Mutations in an antibody Fv against a Chloroflexota cold shock domain-containing protein

The target is a cold shock domain-containing protein from Chloroflexota: MSTSDQHDEILYCQRCGISFLWSAEEQAAQQTVAPSKPTQCPGCRHLLPAPPRERGLVKWYNPRKHFGFLVRANDGEIFAHRRELKGTGHLRTGDLVEFSVGQSPKGPVAQSIRVLERAKKPEPNAAS

The starting Fv, numbered sequentially along each chain: VH: EVQLVQSGAEVKKPGESLKISCKGSGYNFTDHDIGWVRQMPGKGLEWMGYIDPLDLEARYSEKFKVQVTISADKSISTAYLQWSSLKASDTAMYYCARDLEYYYDIVEEPVWGQGTLVTVSS VL: DIVMTQTPLSLSVTPGQPASISCRSSQSLVDRAGNQDLHWYLQKPGQSPQLLIYEGSNRASGVPDRFSGSGSGTDFTLKISRVEAEDVGVYYCMQDNTEPDTFGQGTKVEIK

The predicted pose of the binder on its target:
Amino acid sequence: MSTSDQHDEILYCQRCGISFLWSAEEQAAQQTVAPSKPTQCPGCRHLLPAPPRERGLVKWYNPRKHFGFLVRANDGEIFAHRRELKGTGHLRTGDLVEFSVGQSPKGPVAQSIRVLERAKKPEPNAAS
Amino acid sequence: EVQLVQSGAEVKKPGESLKISCKGSGYNFTDHDIGWVRQMPGKGLEWMGYIDPLDLEARYSEKFKVQVTISADKSISTAYLQWSSLKASDTAMYYCARDLEYYYDIVEEPVWGQGTLVTVSS
Amino acid sequence: DIVMTQTPLSLSVTPGQPASISCRSSQSLVDRAGNQDLHWYLQKPGQSPQLLIYEGSNRASGVPDRFSGSGSGTDFTLKISRVEAEDVGVYYCMQDNTEPDTFGQGTKVEIK
Repeated sequence: MSTSDQHDEILYCQRCGISFLWSAEEQAAQQTVAPSKPTQCPGCRHLLPAPPRERGLVKWYNPRKHFGFLVRANDGEIFAHRRELKGTGHLRTGDLVEFSVGQSPKGPVAQSIRVLERAKKPEPNAAS
Repeated sequence: EVQLVQSGAEVKKPGESLKISCKGSGYNFTDHDIGWVRQMPGKGLEWMGYIDPLDLEARYSEKFKVQVTISADKSISTAYLQWSSLKASDTAMYYCARDLEYYYDIVEEPVWGQGTLVTVSS
Repeated sequence: DIVMTQTPLSLSVTPGQPASISCRSSQSLVDRAGNQDLHWYLQKPGQSPQLLIYEGSNRASGVPDRFSGSGSGTDFTLKISRVEAEDVGVYYCMQDNTEPDTFGQGTKVEIK
């Protein structure tokens, strides 16, 4: 099923009150998360702090299924999908990564994942 | 609506080259691998290989590794299956399919093309 | 390569009667996340394959509830509680646990 049946909407900024366009193109650009209506205009959104970043290690990654899990420093494991991966097309066991934490109904998920350092020795890819 | 549309049927002679296509629409093409499946006349399904359109890396079943080339052009949302020199034993129906994908809680189901019949005869 | 063995290879069913197809794999299809990497497809005459069941027991969108999947590890079953004329075709199990992906030989289902 396609999610591209979006239409332009006029919204009002909760912070400053000015009207702004939430275009069909902008709605479609939210590929990594289901589209949600912004509560602030573009100008006010630039005043929000960037999401905090964590570092972790890739525990395992299934290249055939495009997901795996990262080990967090103090909070256990977190789901990672390649759609959130920046720069490369894959993760590998033992890679050092940086990411922000998002939420899903099943729990926390890694977002905007960036590989900081590849594992020093080649690791076998997961069998499955 | 998600669709994979394949190029039309081909009638070829042994030794000729061929490139068949599979065009995706209704979804972000780089979000799913595209796999190729062969079905010889009267026979079952055989997985040939797949391509990840994000980085254009193709992977093959060992049986097909030297027989075909899988490629893609993500600017036009199209995957390809190519032979440099066809054999009569390449006569078959060829399907493309986008793979099943798990993204957060969402299951994005596979979608198959309509098939491309390739006939190779003297 | 993982060998997928279907039984029976052919099945002739009176309409309204149940049908059961077995699929056995040469090694476990449980992945590291605990998923059963076994899927069932139906190929109706003249059509592309369509997904019926994914990960052993989950029905795909639009698939009637008369289709059910069960099993785990190496032994899986597809059941059709009441076969209808539209259910004729060839049923395949498929694994994507270990590359390369492999299909069973297929089970042809016909109406008596």

All structures and effects on binding described here are computed from a model of the interface rather than measured.

Trial 1 mutates heavy-chain aspartate 99 to glutamate in CDR-H3, where the aspartate forms a salt bridge with target Arg64. Binding is expected to stay about the same. Glutamate keeps the bridge, suggesting that a longer acid fits but adds nothing, and the starting design remains the parent sequence.

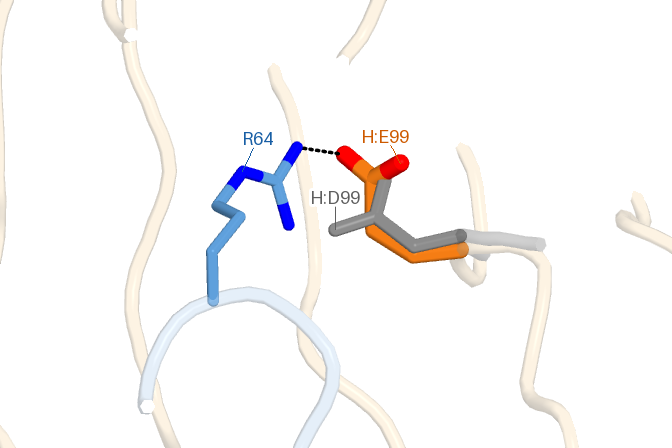
Heavy-chain aspartate 99 to glutamate beside target Arg64, with the old side chain gray, the new one orange and target residues blue. Throughout, dashed lines are the polar contacts of just the one model drawn; the text follows the consensus of the predictions, so the two can differ.

Trial 2 changes heavy-chain aspartate 33 to asparagine. This CDR-H1 aspartate makes a salt bridge with target Arg64 and a hydrogen bond to target His66. The mutation is expected to help and enters the parent sequence. Asn33 keeps the His66 bond and trades the salt bridge for a hydrogen bond to the Arg64 backbone. Heavy-chain Asp52 also gains a hydrogen bond to His66, while light-chain Glu99 loses contact with Arg64. An amide can donate hydrogen bonds as well as accept them, which may suit this site better than another negative charge.

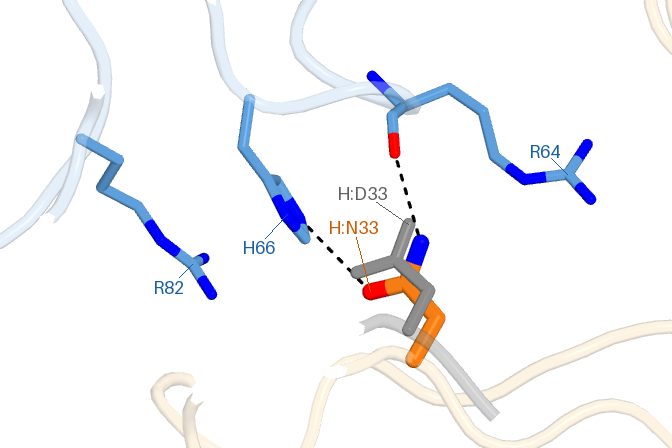
Heavy-chain aspartate 33 to asparagine, with target Arg64, His66 and Arg82.

Trial 3 takes heavy-chain tyrosine 104 to alanine in CDR-H3. The tyrosine lies against target Phe79, Glu84 and Val109 and hydrogen-bonds to Glu84. The predicted effect is neutral, and tyrosine stays. Alanine only grazes target Phe79, Ser104, Lys106 and Val109, so the contacts do not explain why losing the ring is tolerated.

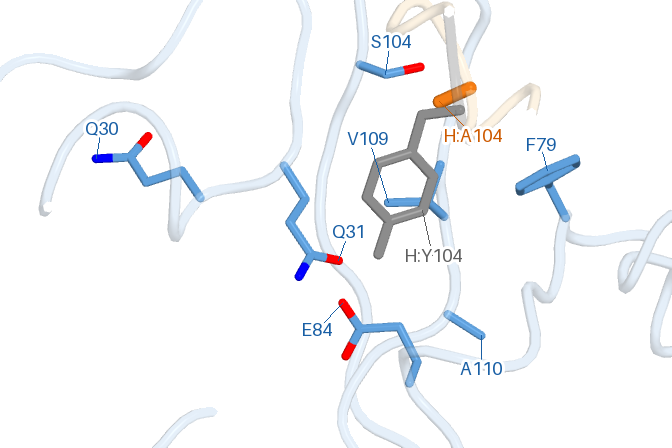
Heavy-chain tyrosine 104 to alanine, near target Phe79, Glu84, Ser104 and Val109.

Trial 4 mutates the neighboring heavy-chain tyrosine 103 to phenylalanine. This tyrosine touches target Gln31, His81 and Arg83 and hydrogen-bonds to target Glu84. Little change in binding is expected, so the parent sequence stands. Phenylalanine retains only the His81 and Arg83 contacts, which suggests that the hydroxyl brings little net benefit.

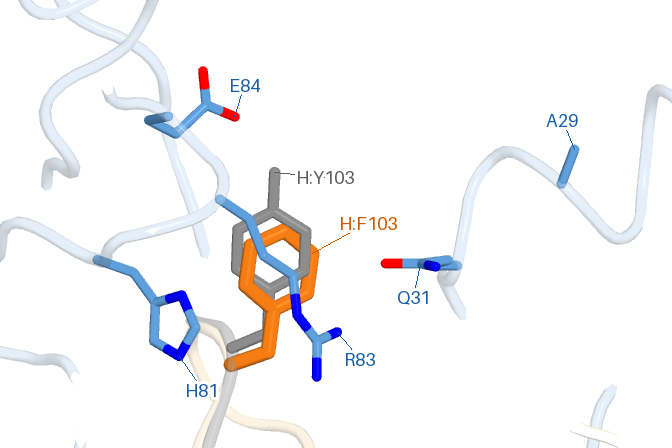
Heavy-chain tyrosine 103 to phenylalanine, with target Gln31, His81, Arg83 and Glu84.

Trial 5 changes heavy-chain tyrosine 103 to leucine, starting from the same contacts with target Gln31, His81, Arg83 and Glu84. This is expected to help, and Leu103 is carried forward. Like phenylalanine, leucine rests against His81 and Arg83. Beside it, heavy-chain Tyr102 gives up a backbone hydrogen bond to His81, meets target Phe79 and hydrogen-bonds to target Lys106, while heavy-chain Tyr104 gains a backbone hydrogen bond to Lys106. Since removing the hydroxyl alone is neutral, the gain probably comes from a smaller, nonaromatic side chain letting the loop settle differently.

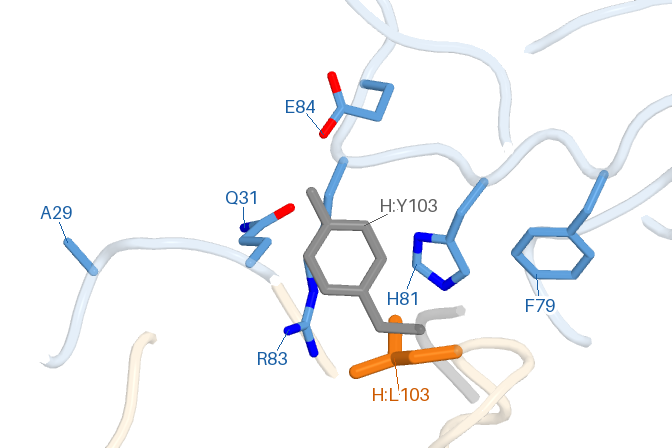
Heavy-chain tyrosine 103 to leucine, among target Gln31, Phe79, His81, Arg83 and Glu84.

Trial 6 converts heavy-chain glutamate 101 to histidine. This CDR-H3 glutamate sits against target His66 and His81 and hydrogen-bonds to both. The mutation is expected to hurt and is dropped. Histidine holds on to His66 but not His81. Heavy-chain Asp99 also loses its salt bridge to target Arg64, and heavy-chain Asp105 its contact with target Lys106. A mostly neutral ring seems unable to link the target histidines as the carboxylate does.

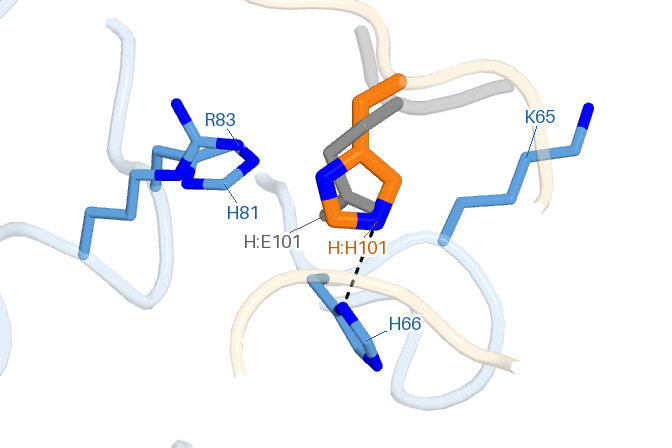
Heavy-chain glutamate 101 to histidine, with target Lys65, His66, His81 and Arg83.

Trial 7 mutates heavy-chain aspartate 105 to phenylalanine, where CDR-H3 meets target Ser104, Pro105 and Lys106. Predicted binding is essentially unchanged, and aspartate is retained. The ring touches the same residues, while heavy-chain Tyr104 loses contact with target Gly107. Extra hydrophobic bulk appears to offer no net gain here.

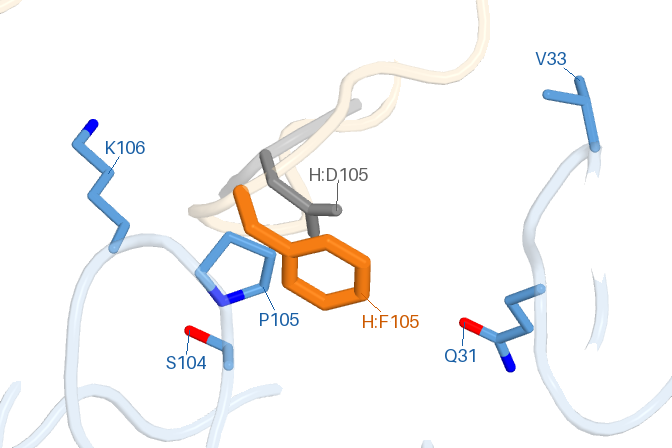
Heavy-chain aspartate 105 to phenylalanine, beside target Ser104, Pro105 and Lys106.

Trial 8 changes light-chain aspartate 101 to glutamine in CDR-L3, where the aspartate forms a salt bridge with target Arg64. It is expected neither to help nor to hurt and is not adopted. Glutamine only brushes Arg64, and heavy-chain Asp99 loses its own bridge to that arginine. However, light-chain Asp96 and Asn97 gain backbone hydrogen bonds to Arg64, and light-chain Asp31 gains a salt bridge to target Lys65, which may offset the losses.

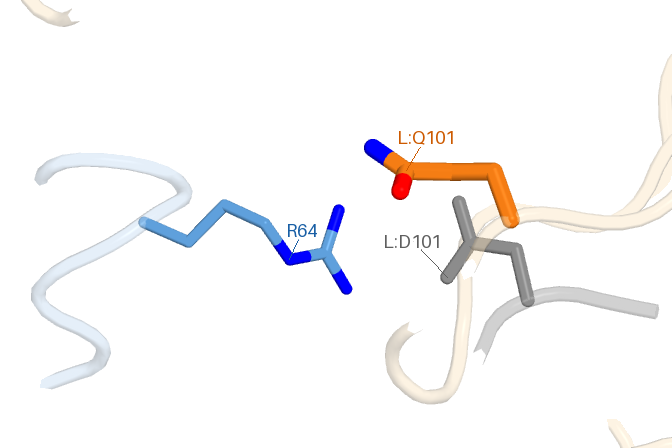
Light-chain aspartate 101 to glutamine, next to target Arg64.

Trial 9 takes light-chain aspartate 31 to serine. In the current parent sequence, this CDR-L1 residue makes only glancing contact with target Lys65 and Phe67. No real difference in binding is expected, and aspartate stays. Serine just skims Ser128 at the end of the target chain. With the aspartate so loosely engaged, there is probably little to lose.

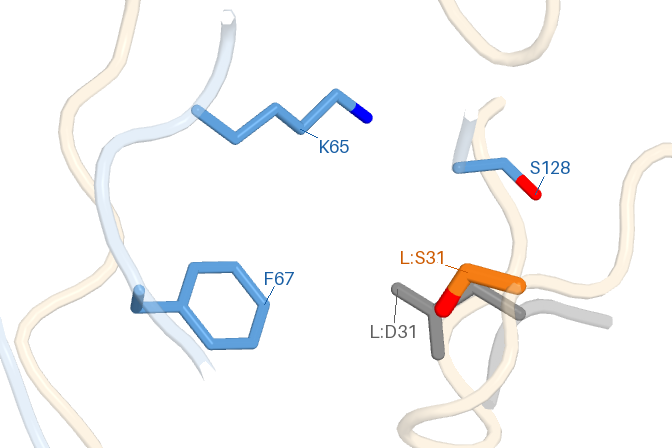
Light-chain aspartate 31 to serine, with target Lys65, Phe67 and Ser128.

Trial 10 mutates light-chain arginine 32 to lysine, also in CDR-L1, where the arginine leans on target Trp60. The prediction is about level with the parent sequence, which keeps arginine. Lysine makes the same contact, suggesting that either long, positively charged side chain can lie against the tryptophan.

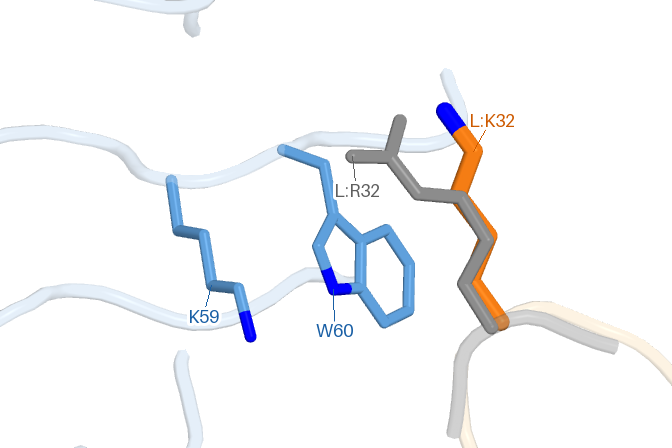
Light-chain arginine 32 to lysine, near target Lys59 and Trp60.

Trial 11 changes heavy-chain leucine 54 to glutamate in CDR-H2, where the leucine rests against target Arg82. The expected effect is neutral, so leucine remains. Glutamate still touches Arg82 but forms no salt bridge, which may be why the complementary charge brings no advantage.

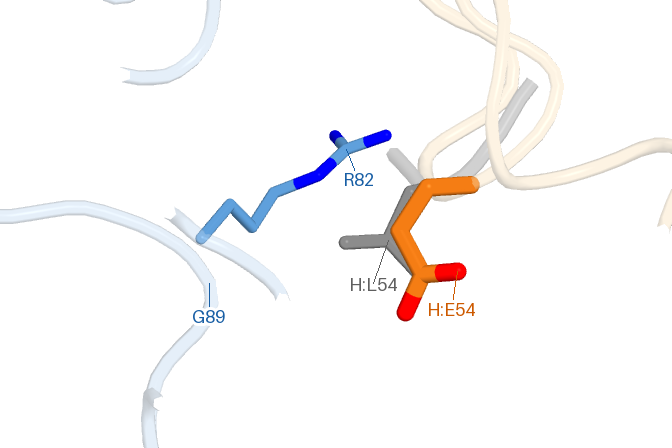
Heavy-chain leucine 54 to glutamate, with target Arg82 and Gly89.

Trial 12 repeats heavy-chain aspartate 99 to glutamate, now with heavy-chain Asn33 and Leu103 in place. The aspartate still pairs with target Arg64. Binding is again expected to hold steady, and the mutation is left out. The salt bridge persists, so the site seems to accept either length of acid in both backgrounds.

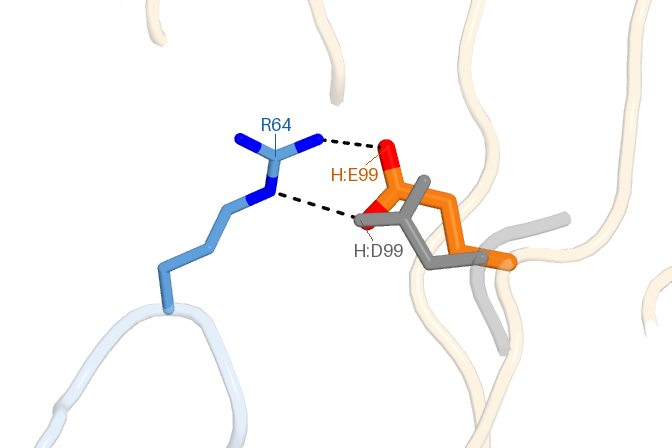
Heavy-chain aspartate 99 to glutamate, shown with target Arg64.

Trial 13 converts heavy-chain glutamate 101 to glycine, at the position that hydrogen-bonds to target His66 and His81. This is expected to hurt, and glutamate is kept. Glycine has no lasting contact with the target, and heavy-chain Asp105 loses touch with target Ser104, although heavy-chain His32 gains a hydrogen bond to target Arg83. Both glycine and histidine give up the negative charge and the link to His81, a likely shared cause of their outcomes.

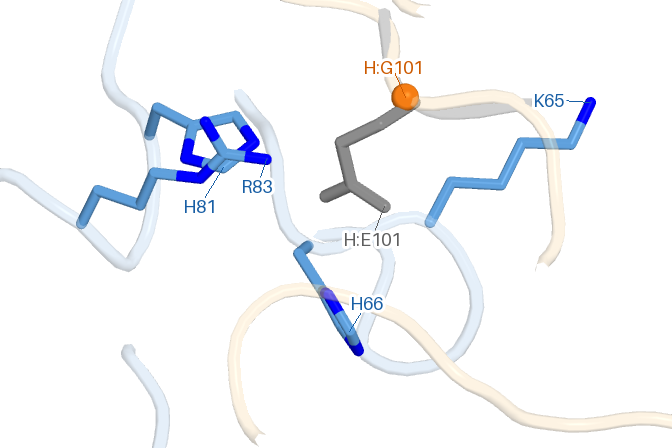
Heavy-chain glutamate 101 to glycine, among target Lys65, His66, His81 and Arg83.

Trial 14 mutates heavy-chain aspartate 105 to tyrosine, where the aspartate lies along target Ser104, Pro105 and Lys106. It is expected to make little difference, and the parent sequence is unchanged. Tyrosine meets the same residues, as phenylalanine does, so this contact seems to depend little on charge or ring bulk.

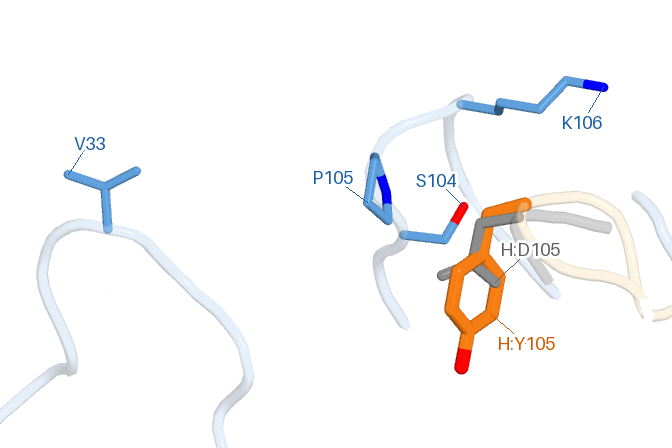
Heavy-chain aspartate 105 to tyrosine, with target Val33, Ser104, Pro105 and Lys106.

The best design overall carries heavy-chain aspartate 33 to asparagine and heavy-chain tyrosine 103 to leucine. It is predicted to bind far better than the starting design, and its interface is modelled with confidence.

Its sequence: VH: EVQLVQSGAEVKKPGESLKISCKGSGYNFTDHNIGWVRQMPGKGLEWMGYIDPLDLEARYSEKFKVQVTISADKSISTAYLQWSSLKASDTAMYYCARDLEYLYDIVEEPVWGQGTLVTVSS VL: DIVMTQTPLSLSVTPGQPASISCRSSQSLVDRAGNQDLHWYLQKPGQSPQLLIYEGSNRASGVPDRFSGSGSGTDFTLKISRVEAEDVGVYYCMQDNTEPDTFGQGTKVEIK

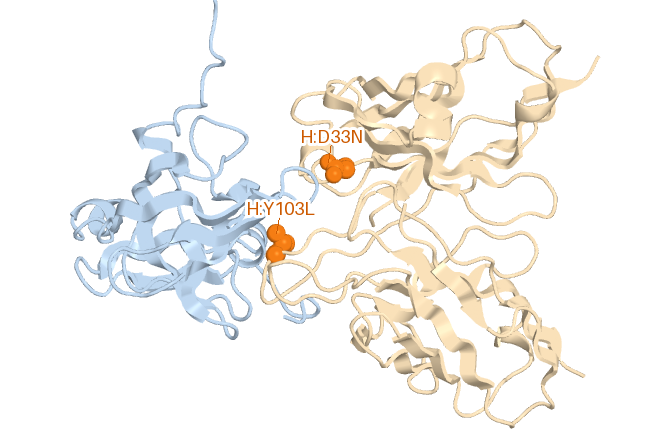
The whole final complex, with the target pale blue, the binder pale orange and the side chains that differ from the start as orange spheres.

Against this target, the predictions favor a glutamate at heavy-chain 101 that spans target His66 and His81, an asparagine at heavy-chain 33 that bonds to His66 and the backbone of target Arg64, and a leucine rather than an aromatic ring at heavy-chain 103. With that leucine in place, heavy-chain Tyr102 and Tyr104 together cover target Phe67, Phe69 and Phe79 and hydrogen-bond to target Lys106. Whether the Tyr104 ring is needed remains open, since alanine is tolerated there in the earlier background.

Around these positions, the modelled interface matches basic target residues with acids. Target Arg64 pairs with heavy-chain Asp99 and light-chain Asp101, target Lys65 with light-chain Asp37 and Asp96, target Arg82 with heavy-chain Asp52, and target Arg83 with heavy-chain Asp31 and Glu108. Most of these acids are untested, and more negative charge is not automatically favored. Heavy-chain 54, 99 and 105 and light-chain 31, 32 and 101 accept the substitutions tried without predicted gain. What the predictions advise against is giving up the acid at heavy-chain 101, whether for histidine or for glycine.